# Side-chain swaps in a nanobody modelled against a DUF177 protein

The target was a DUF177 domain-containing protein from Synergistota, or possibly one domain of it.

Target sequence: MKNIILSHYTVRDIEPEPWKETWDNLVDFGERMAPKLEPMNIKLKLRKVILDEITQETLMAGNMVTIQSPEIEVKETPIEELIMLEVGFAECDSCRVPDGVGFPCRTLKDFDGNDRMVLPEEFFMEATLRVAFKSQHEGSCSCSDCSSCASGCGDEEQGIRHKD

Starting nanobody (VHH): EVQLVESGGGLVRAGGSLRLSCAASLRDYDDENMEIGWFRQDPGKEREFVAAIFRRSGPTSYPDSVKGRFTISKDNARNAVYLQMNNLKPEDTAVYYCAVLILGDGDPPGKVYWGQGTQVTVSS

Predicted structure:
């Protein structure tokens, strides 16, 4: 079983509406897609990461979604680095620290050039597909476990590369 | 149902070029969350990822073994994907497979469809 983990970063005591909506979209994505990935031996997991201190650095990291898969050799990385989206920052009414001071919330520029503070499921889909497709080069041979597949029919004991 | 037809394989001398094509019999490529790409396989080894192209975000990073030499592209009007292979080396000899990963809403759930493969042989 190979794990794909999507992690949503927030800051303790900071609850901008777009961050909540992003999490809701991520949960909806996970519920819809987890069963579709199970036949491929992939378990999709969601994780909340709550940063403990309010600092400029943690506020800038708020609403970030990362993807990782140890079994597919994907180190934790922001999804925008994987699917090549531009990071920005914009004001929003609910983007405030507990004393009421506003801060610019993180955005991603979508594939059409529009800034998105509420991250849509499309971003999670694109990132997940890149990782899932990469894992497919480990597919099993249909001929047998230790012998050959249709393309070459060599066994695992003869080959340098093995089936996972 | 998805059917994949590869073409463009053959015998070529080292340093030469080939262009592989994969035509996919899909009803509507844009309606499904799907990725299409190329793998290759030596006898007795696991399939090795070569390249994929994503509908919205474009081509993947290529493996170091082919980076700078291979380029994937697509033609949505023809439901076709191409792999341009330049400066071919004997170690590029393999069966090349077109593959489609579909995570659509339909039945069956997530699935990979494979072509029959096309042989590429690079002679010294």
């Amino acid at each position: 079983m190979k794990n794909i983990i999507l992690s949503h970063y927030t800051v303790r005591d900071i609850e901008p509406e777009p961050w909540k909506e992003t999490w809701d979209n991520l949960v909806d994505f996970g519920e819809r897609m987890a069963p579709k990935l199970e036949p491929m031996n992939i378990k999709l997991k969601l994780r909340k990461v709550i940063l403990d201190e309010i600092t400029q650095e943690t506020l800038m990291a708020g609403n970030m979604v990362t993807i990782q898969s140890p079994e597919i050799e994907v180190k934790e990385t922001p999804i925008e680095e994987l699917i090549m989206l531009e990071v920005g920052f914009a004001e929003c009414d609910s983007c405030r620290v507990p004393d009421g001071v506003g801060f610019p919330c993180r955005t991603l520029k979508d594939f059409d050039g529009n800034d998105r503070m509420v991250l849509p499921e499309e971003f999670f889909m694109e990132a997940t597909l890149r990782v899932a497709f990469k894992s497919q080069h480990e597919g099993s041979c249909s001929c047998s476990d230790c012998s050959s597949c249709a393309s070459g029919c060599g066994d695992e004991e003869q080959g340098i590369r093995h089936k996972d | 149902e998805v059917q994949l037809v590869e073409s463009g394989g053959g015998l070529v001398r080292a340093g030469g070029s080939l262009r592989l094509s994969c035509a996919a019999s899909l009803r509507d490529y844009d309606d499904e969350n799907m990725e299409i790409g190329w793998f290759r396989q030596d006898p007795g080894k696991e399939r090795e990822f070569v390249a994929a192209i994503f509908r919205r975000s474009g081509p993947t990073s290529y493996p170091d073994s082919v980076k700078g030499r291979f380029t994937i592209s697509k033609d949505n009007a023809r439901n076709a994907v191409y792999l341009q292979m330049n400066n071919l080396k004997p170690e590029d000899t393999a069966v090349y497979y077109c593959a489609v990963l579909i995570l659509g809403d339909g039945d069956p759930p997530g699935k990979v469809y494979w072509g029959q493969g096309t042989q590429v042989t690079v002679s010294s």

The site was largely helical, comprising target residues M33 to M40, L82 to M84, F111 and the stretch from E122 to E138. Numbering is sequential along each chain and follows no antibody scheme. All structures and outcomes were predicted by a model, and real binding may differ. Each mutant was built on and compared with the reference, the best design up to that point.

## 1. D105Q+G110Y

The CDR3 swaps D105Q+G110Y greatly worsened predicted binding. Binder D105 had only grazed target R32 and K36, while G110 had formed a backbone-to-backbone hydrogen bond with target K36. The mutant could not be placed reliably on the target. Glycine permits backbone shapes that tyrosine disfavors, which may have mattered, but the two effects could not be separated. The starting design remained the reference.

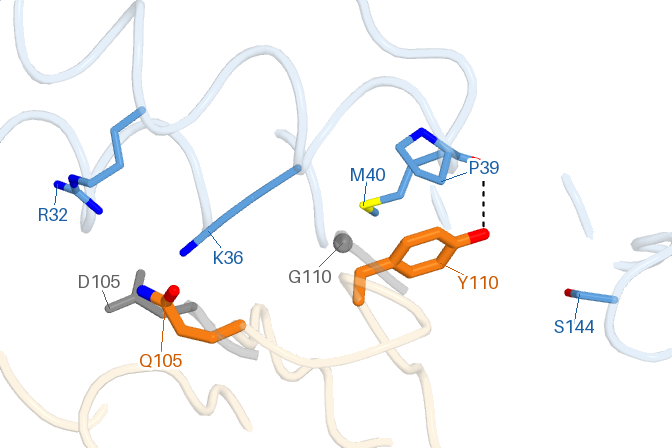
D105Q+G110Y near target R32, K36, P39 and M40, with old side chains in gray, new ones in orange and target residues in blue. Only one of the repeated predictions is pictured each time, with dashes for its possible hydrogen bonds; only those that persist from model to model count as bonds in the text.

## 2. M34E+G58S

With M34E+G58S on the binder, predicted binding rose above the reference. Position 34 in CDR1 only brushed target L129 before and after, and position 58 in CDR2 kept its backbone hydrogen bond to target R130.

The contacts changed at neighboring positions. Binder E35, which had started close to the like-charged target E126, gained a salt bridge with R130. Binder R56 lost its packing against target E126, and binder S57 lost its contact with I83 and its backbone bond to R130. The new charge pair may have outweighed these losses, although neither swap could be credited alone. Both were carried forward.

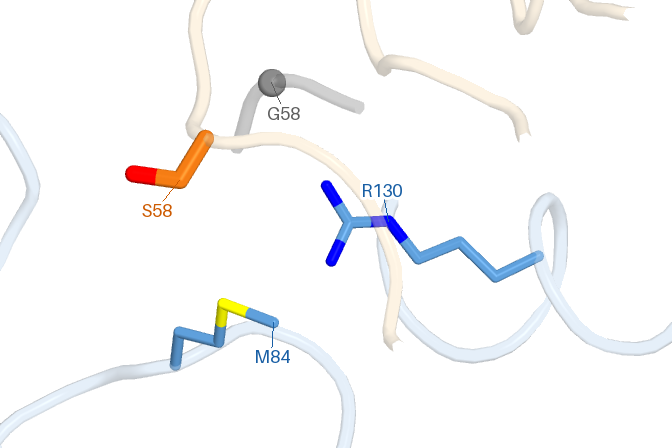
G58S beside target M84 and R130.

## 3. P109Y

P109Y amounted to a large setback in predicted binding. Binder P109 in CDR3 had rested against target P39, and with tyrosine there no dependable complex emerged. Proline restricts the backbone, so the swap may have loosened the loop, or the larger ring may not have fitted. Proline was retained.

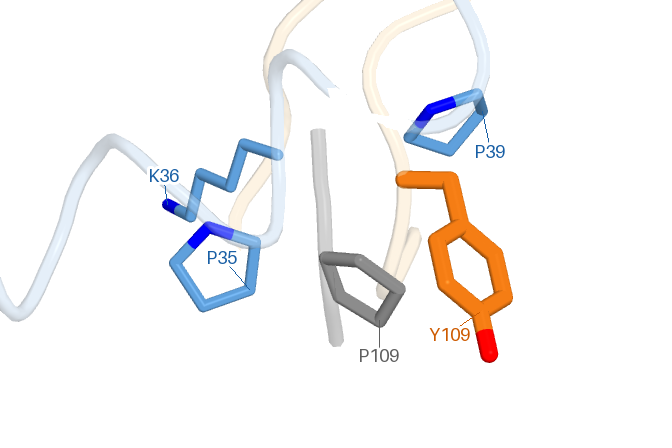
P109Y near target P35, K36 and P39.

## 4. P59S+V112F

The P59S+V112F form was predicted to perform far better than the reference. In CDR2, binder P59 had made only marginal contact with target M84 and R130. S59 lay against target I83 and M84, hydrogen-bonded to E126 and R130, and added a backbone bond to R130. Unlike proline, serine offers a hydroxyl and a backbone NH, which plausibly suited this charged patch.

In CDR3, binder V112 had contacted only target Q136, whereas F112 also reached M40 and F133, presumably covering more nonpolar surface. Binder S61 gained contact with target R130, and binder R56 lost its salt bridge with E122. Either swap could have driven the gain, and both entered the reference.

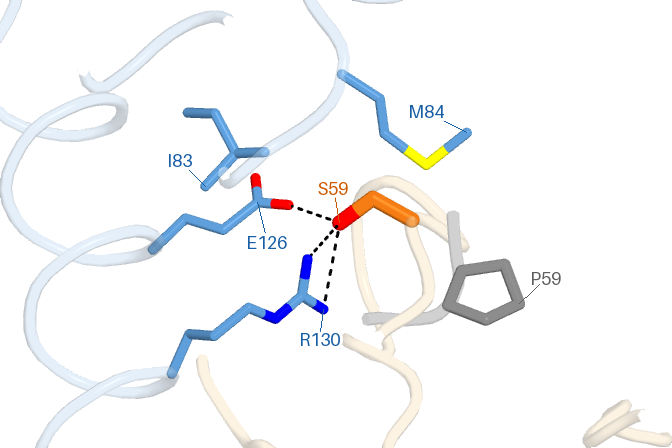
P59S among target I83, M84, E126 and R130.

## 5. T60I+F112L

The binder bearing T60I+F112L was expected to hold the target far more weakly than the reference, and its placement was uncertain. Binder T60 in CDR2 had scarcely met target M84 and R130, while F112 had lain against M40, F133 and Q136. Leucine is hydrophobic but lacks the broad, flat ring, a possible cause that could not be distinguished from an effect of T60I. Neither swap was kept.

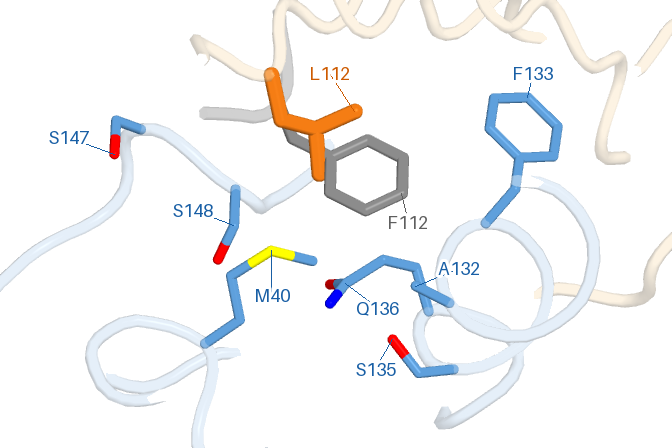
F112L laid onto the earlier design's pose, near target M40, A132, F133 and Q136.

## 6. G110L

G110L improved predicted binding. Binder G110 had contributed a backbone hydrogen bond with target K36, whereas L110 settled against target L37 and M40. The binder shifted, and its L103 lost contact with target M33, K36 and L37.

Leucine's branched hydrocarbon probably suited this nonpolar patch well enough to repay those losses. The result also showed that the model did not require glycine here. This mutant became the reference.

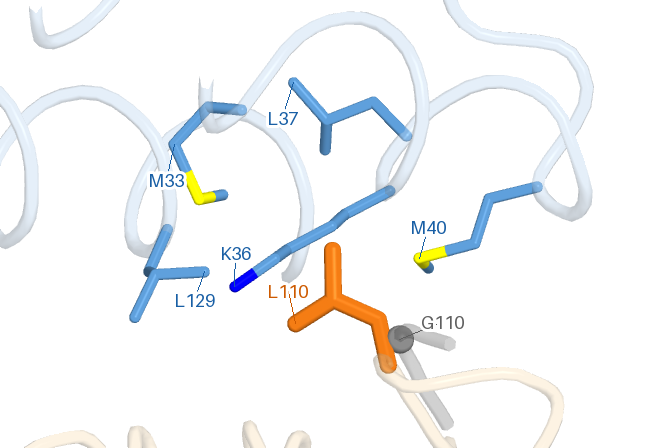
G110L near target M33, K36, L37, M40 and L129.

## 7. A52P+R56K

With A52P+R56K in CDR2, computed binding fell far below the reference, and no trustworthy arrangement was found. Binder A52 had sat against target F133. Binder R56 had contacted target F111 and, in this reference, again formed a salt bridge with E122. Lysine preserves the charge, whereas proline removes a backbone NH and can distort a strand. A52P was therefore the likelier cause, though it was not tested alone. Both swaps were discarded.

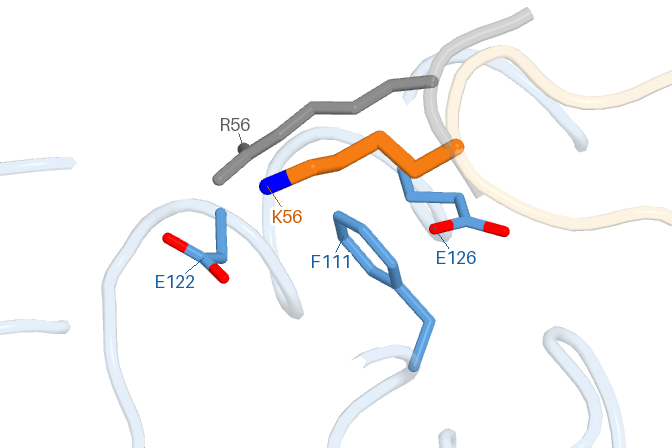
R56K laid onto the earlier design's pose, beside target F111, E122 and E126.

## 8. E35D

The predicted result of E35D was a large setback. Binder E35 in CDR1 had packed against target R130 and F133 and formed a salt bridge with R130. D35 kept only the F133 contact.

The binder shifted, and its F54 and S57 moved from target E126 toward R130, with F54 also leaving L129. A new salt bridge between binder R55 and target E126 did not compensate. Aspartate has the same charge as glutamate but is one methylene shorter, so reach appeared to matter. Glutamate was retained.

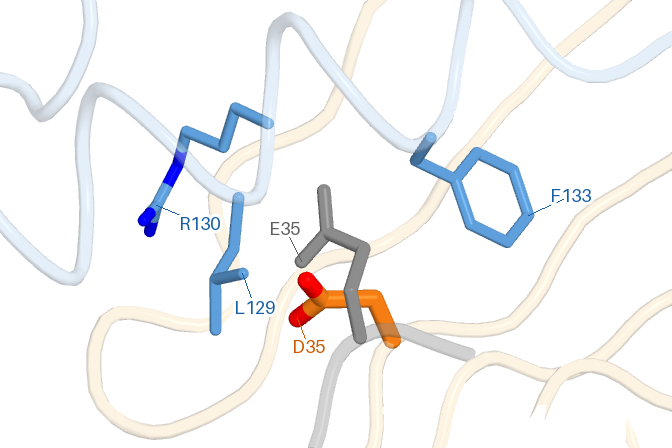
E35D near target L129, R130 and F133.

## 9. E35Y+F112H

The E35Y+F112H form performed far worse than the reference in the prediction and had no well-defined position on the target. Tyrosine removed the charge with which binder E35 had paired with target R130. Histidine placed a smaller, more polar ring where binder F112 had met target F133 and Q136. Either change could have been damaging, and neither was adopted.

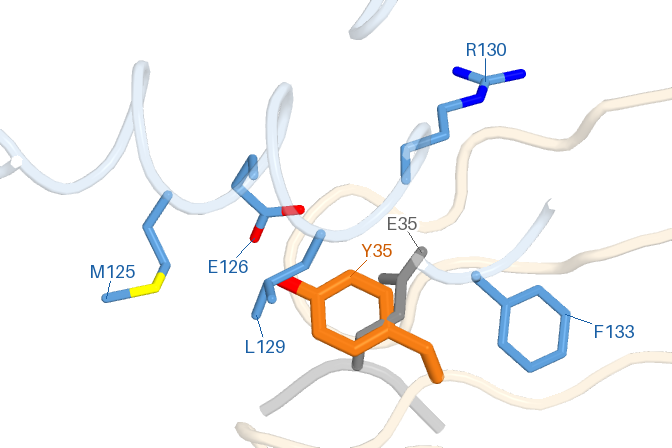
E35Y near target E126, L129, R130 and F133.

## 10. F54Y+A99Y

The binder bearing F54Y+A99Y was predicted to bind far less well than the reference. Binder F54 in CDR2 had lain against target E126 and L129, and A99 in CDR3 against F133. The mutant docked differently: its Y54 contacted target P78, E80, E81 and V87 and hydrogen-bonded to E80, while its Y99 met target M60.

A tyrosine may not have fitted where alanine had faced target F133, although the added hydroxyl at binder position 54 could also have contributed. The reference was unchanged.

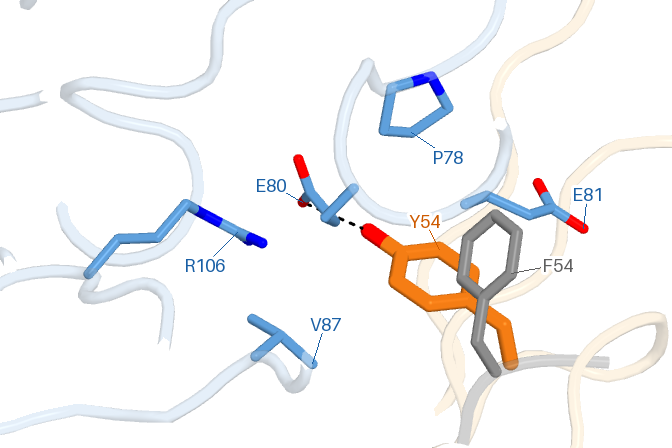
F54Y near target P78, E80, E81 and V87, with the old binder laid onto the new pose.

## 11. N33T+T60V

N33T+T60V sharply worsened predicted binding. Binder N33 in CDR1 had lightly touched target M125 and L129, and T33 made no consistent contact. Binder T60 had skimmed target L82, M84 and R130, whereas V60 packed against M84 and made a backbone hydrogen bond to R130.

In the shifted complex, binder F39 reached target Q136 and binder L110 reached target M33, while binder R56 left F111. These contacts did not explain so large a decline. Both swaps were dropped.

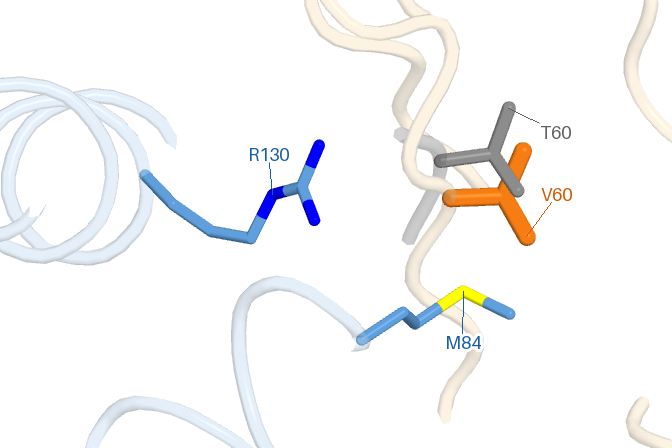
T60V beside target M84 and R130.

## 12. P108I+F112D

With P108I+F112D in CDR3, predicted binding was far below the reference. Binder P108 had rested on target P39, whereas I108 instead made a backbone hydrogen bond to K36. Binder D112 kept the contact with target Q136 but lost F133.

The binder shifted, its L103 regaining target M33 and K36 and its G104 forming a backbone bond to K36. A small, charged side chain was probably a poor substitute for a ring beside target F133, but the loss of proline may also have counted. Neither swap was retained.

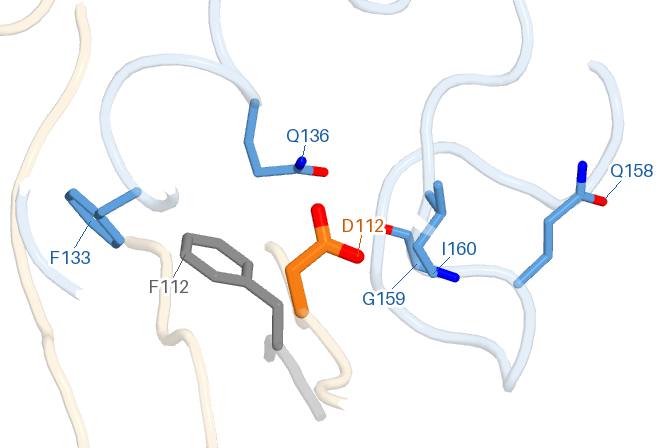
F112D near target F133 and Q136.

## 13. S57D

S57D was a large setback for modelled binding. Binder S57 in CDR2 had contacted target F111 and hydrogen-bonded to E126, while D57 formed a salt bridge with target R130 instead. As the binder shifted, its E35 lost its own bridge to R130 and came near the like-charged E126, and its F54 moved from E126 to R130.

The new carboxylate apparently competed for an arginine that was already paired, and it could not donate a hydrogen bond to glutamate as serine had. Serine was kept.

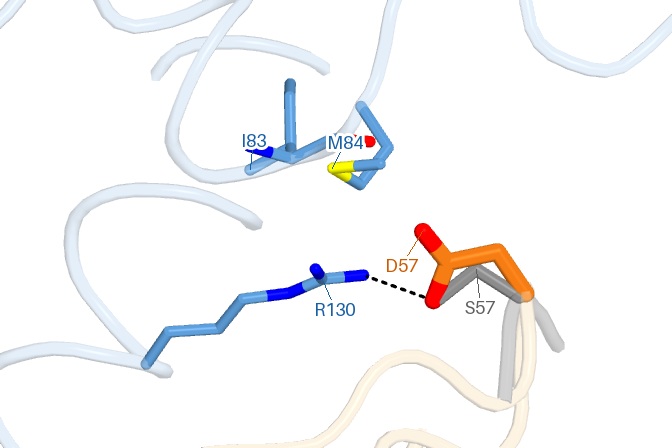
S57D near target I83, M84 and R130, with the old binder laid onto the new pose.

## 14. L110Y

The L110Y form was predicted to perform worse than the reference. Binder L110 had packed against target L37 and M40, whereas Y110 kept M40 but exchanged L37 for P39. The binder shifted, bringing its F39 onto target Q136 and its L103 onto target M33 and L129, yet these additions did not make up the difference. The longer, polar-tipped ring seemed to fit the patch less well than leucine, which stayed in place.

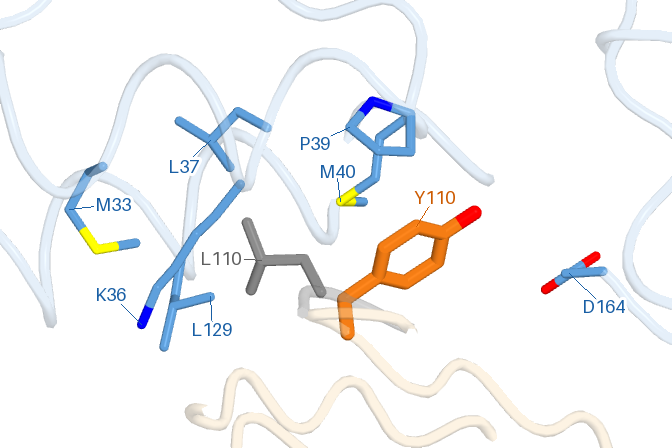
L110Y near target L37, P39 and M40.

## 15. N33Q+S57T

The binder bearing N33Q+S57T was expected to bind about as well as the reference. Binder position 33 remained peripheral, losing its faint contact with target M125 and still grazing L129. Binder T57 preserved the contact with target F111 and the hydrogen bond to E126, and also packed against E126. With a shift of the binder, its L103 reached target L129 and its L110 reached target M33.

Threonine, unlike aspartate, keeps a hydroxyl, which probably explained its tolerance at position 57. The reference was not replaced.

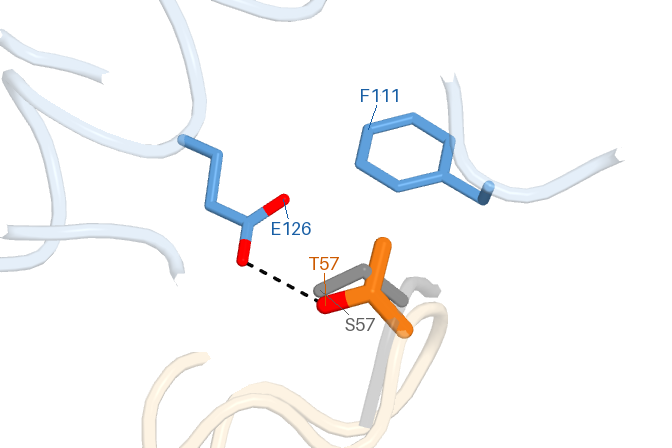
S57T beside target F111 and E126.

## 16. R56M

R56M left predicted binding essentially unchanged. Binder M56 kept the contact that arginine had made with target F111 but lost the salt bridge with E122. The binder shifted, and its F39 gained contact with target Q136. The charge pair therefore appeared dispensable, at least when a long side chain still covered F111. Arginine remained in the reference.

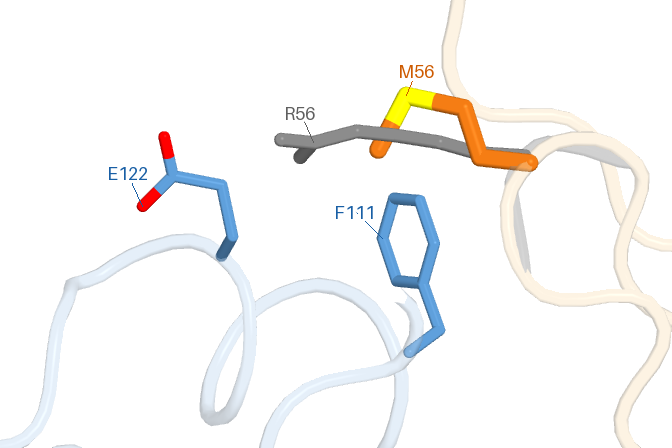
R56M beside target F111 and E122.

## Best design and preferences of the target

The best design came from mutant 6 and carried M34E+G58S+P59S+V112F+G110L. Its interface was modelled with confidence, and its predicted binding was far better than that of the starting nanobody.

Final sequence: EVQLVESGGGLVRAGGSLRLSCAASLRDYDDENEEIGWFRQDPGKEREFVAAIFRRSSSTSYPDSVKGRFTISKDNARNAVYLQMNNLKPEDTAVYYCAVLILGDGDPPLKFYWGQGTQVTVSS

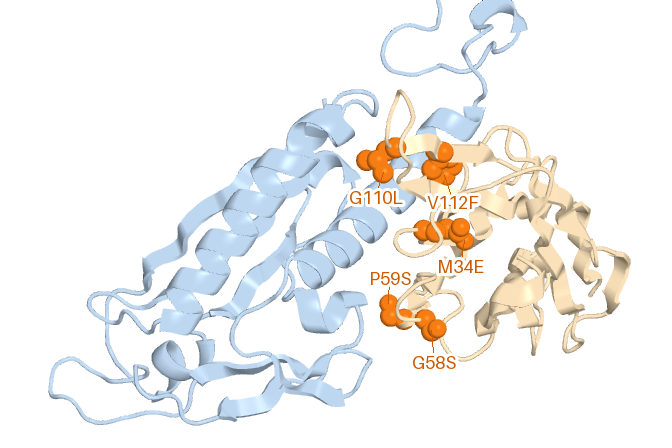
The whole final complex, with the target in pale blue, the binder in pale orange and the side chains that differ from the start as orange spheres.

The predictions favored a nonpolar surface around target F133, supplied by binder F39, F49, A52, A99, L101 and F112. Every mutant that replaced F112 or enlarged A52 or A99 fared far worse, although each carried a second swap. Against target L37 and M40, binder position 110 favored leucine over both glycine and tyrosine. Nearby, P109 was best preserved, as possibly was P108.

At target E126 and R130, the predictions favored a specific polar arrangement: glutamate at binder position 35 to reach R130, a small hydroxyl side chain at 57 to bond with E126, and S59 in contact with both. Binder F54 lay alongside, on target E126 and L129. Position 56 accepted arginine or methionine against target F111.

The clearest changes to avoid were shortening the acid at binder position 35, adding a competing acid at 57, and placing tyrosine at 109 or 110. In these predictions, a new salt bridge or extra packing did not pay when it displaced the contacts with target R130 or L37.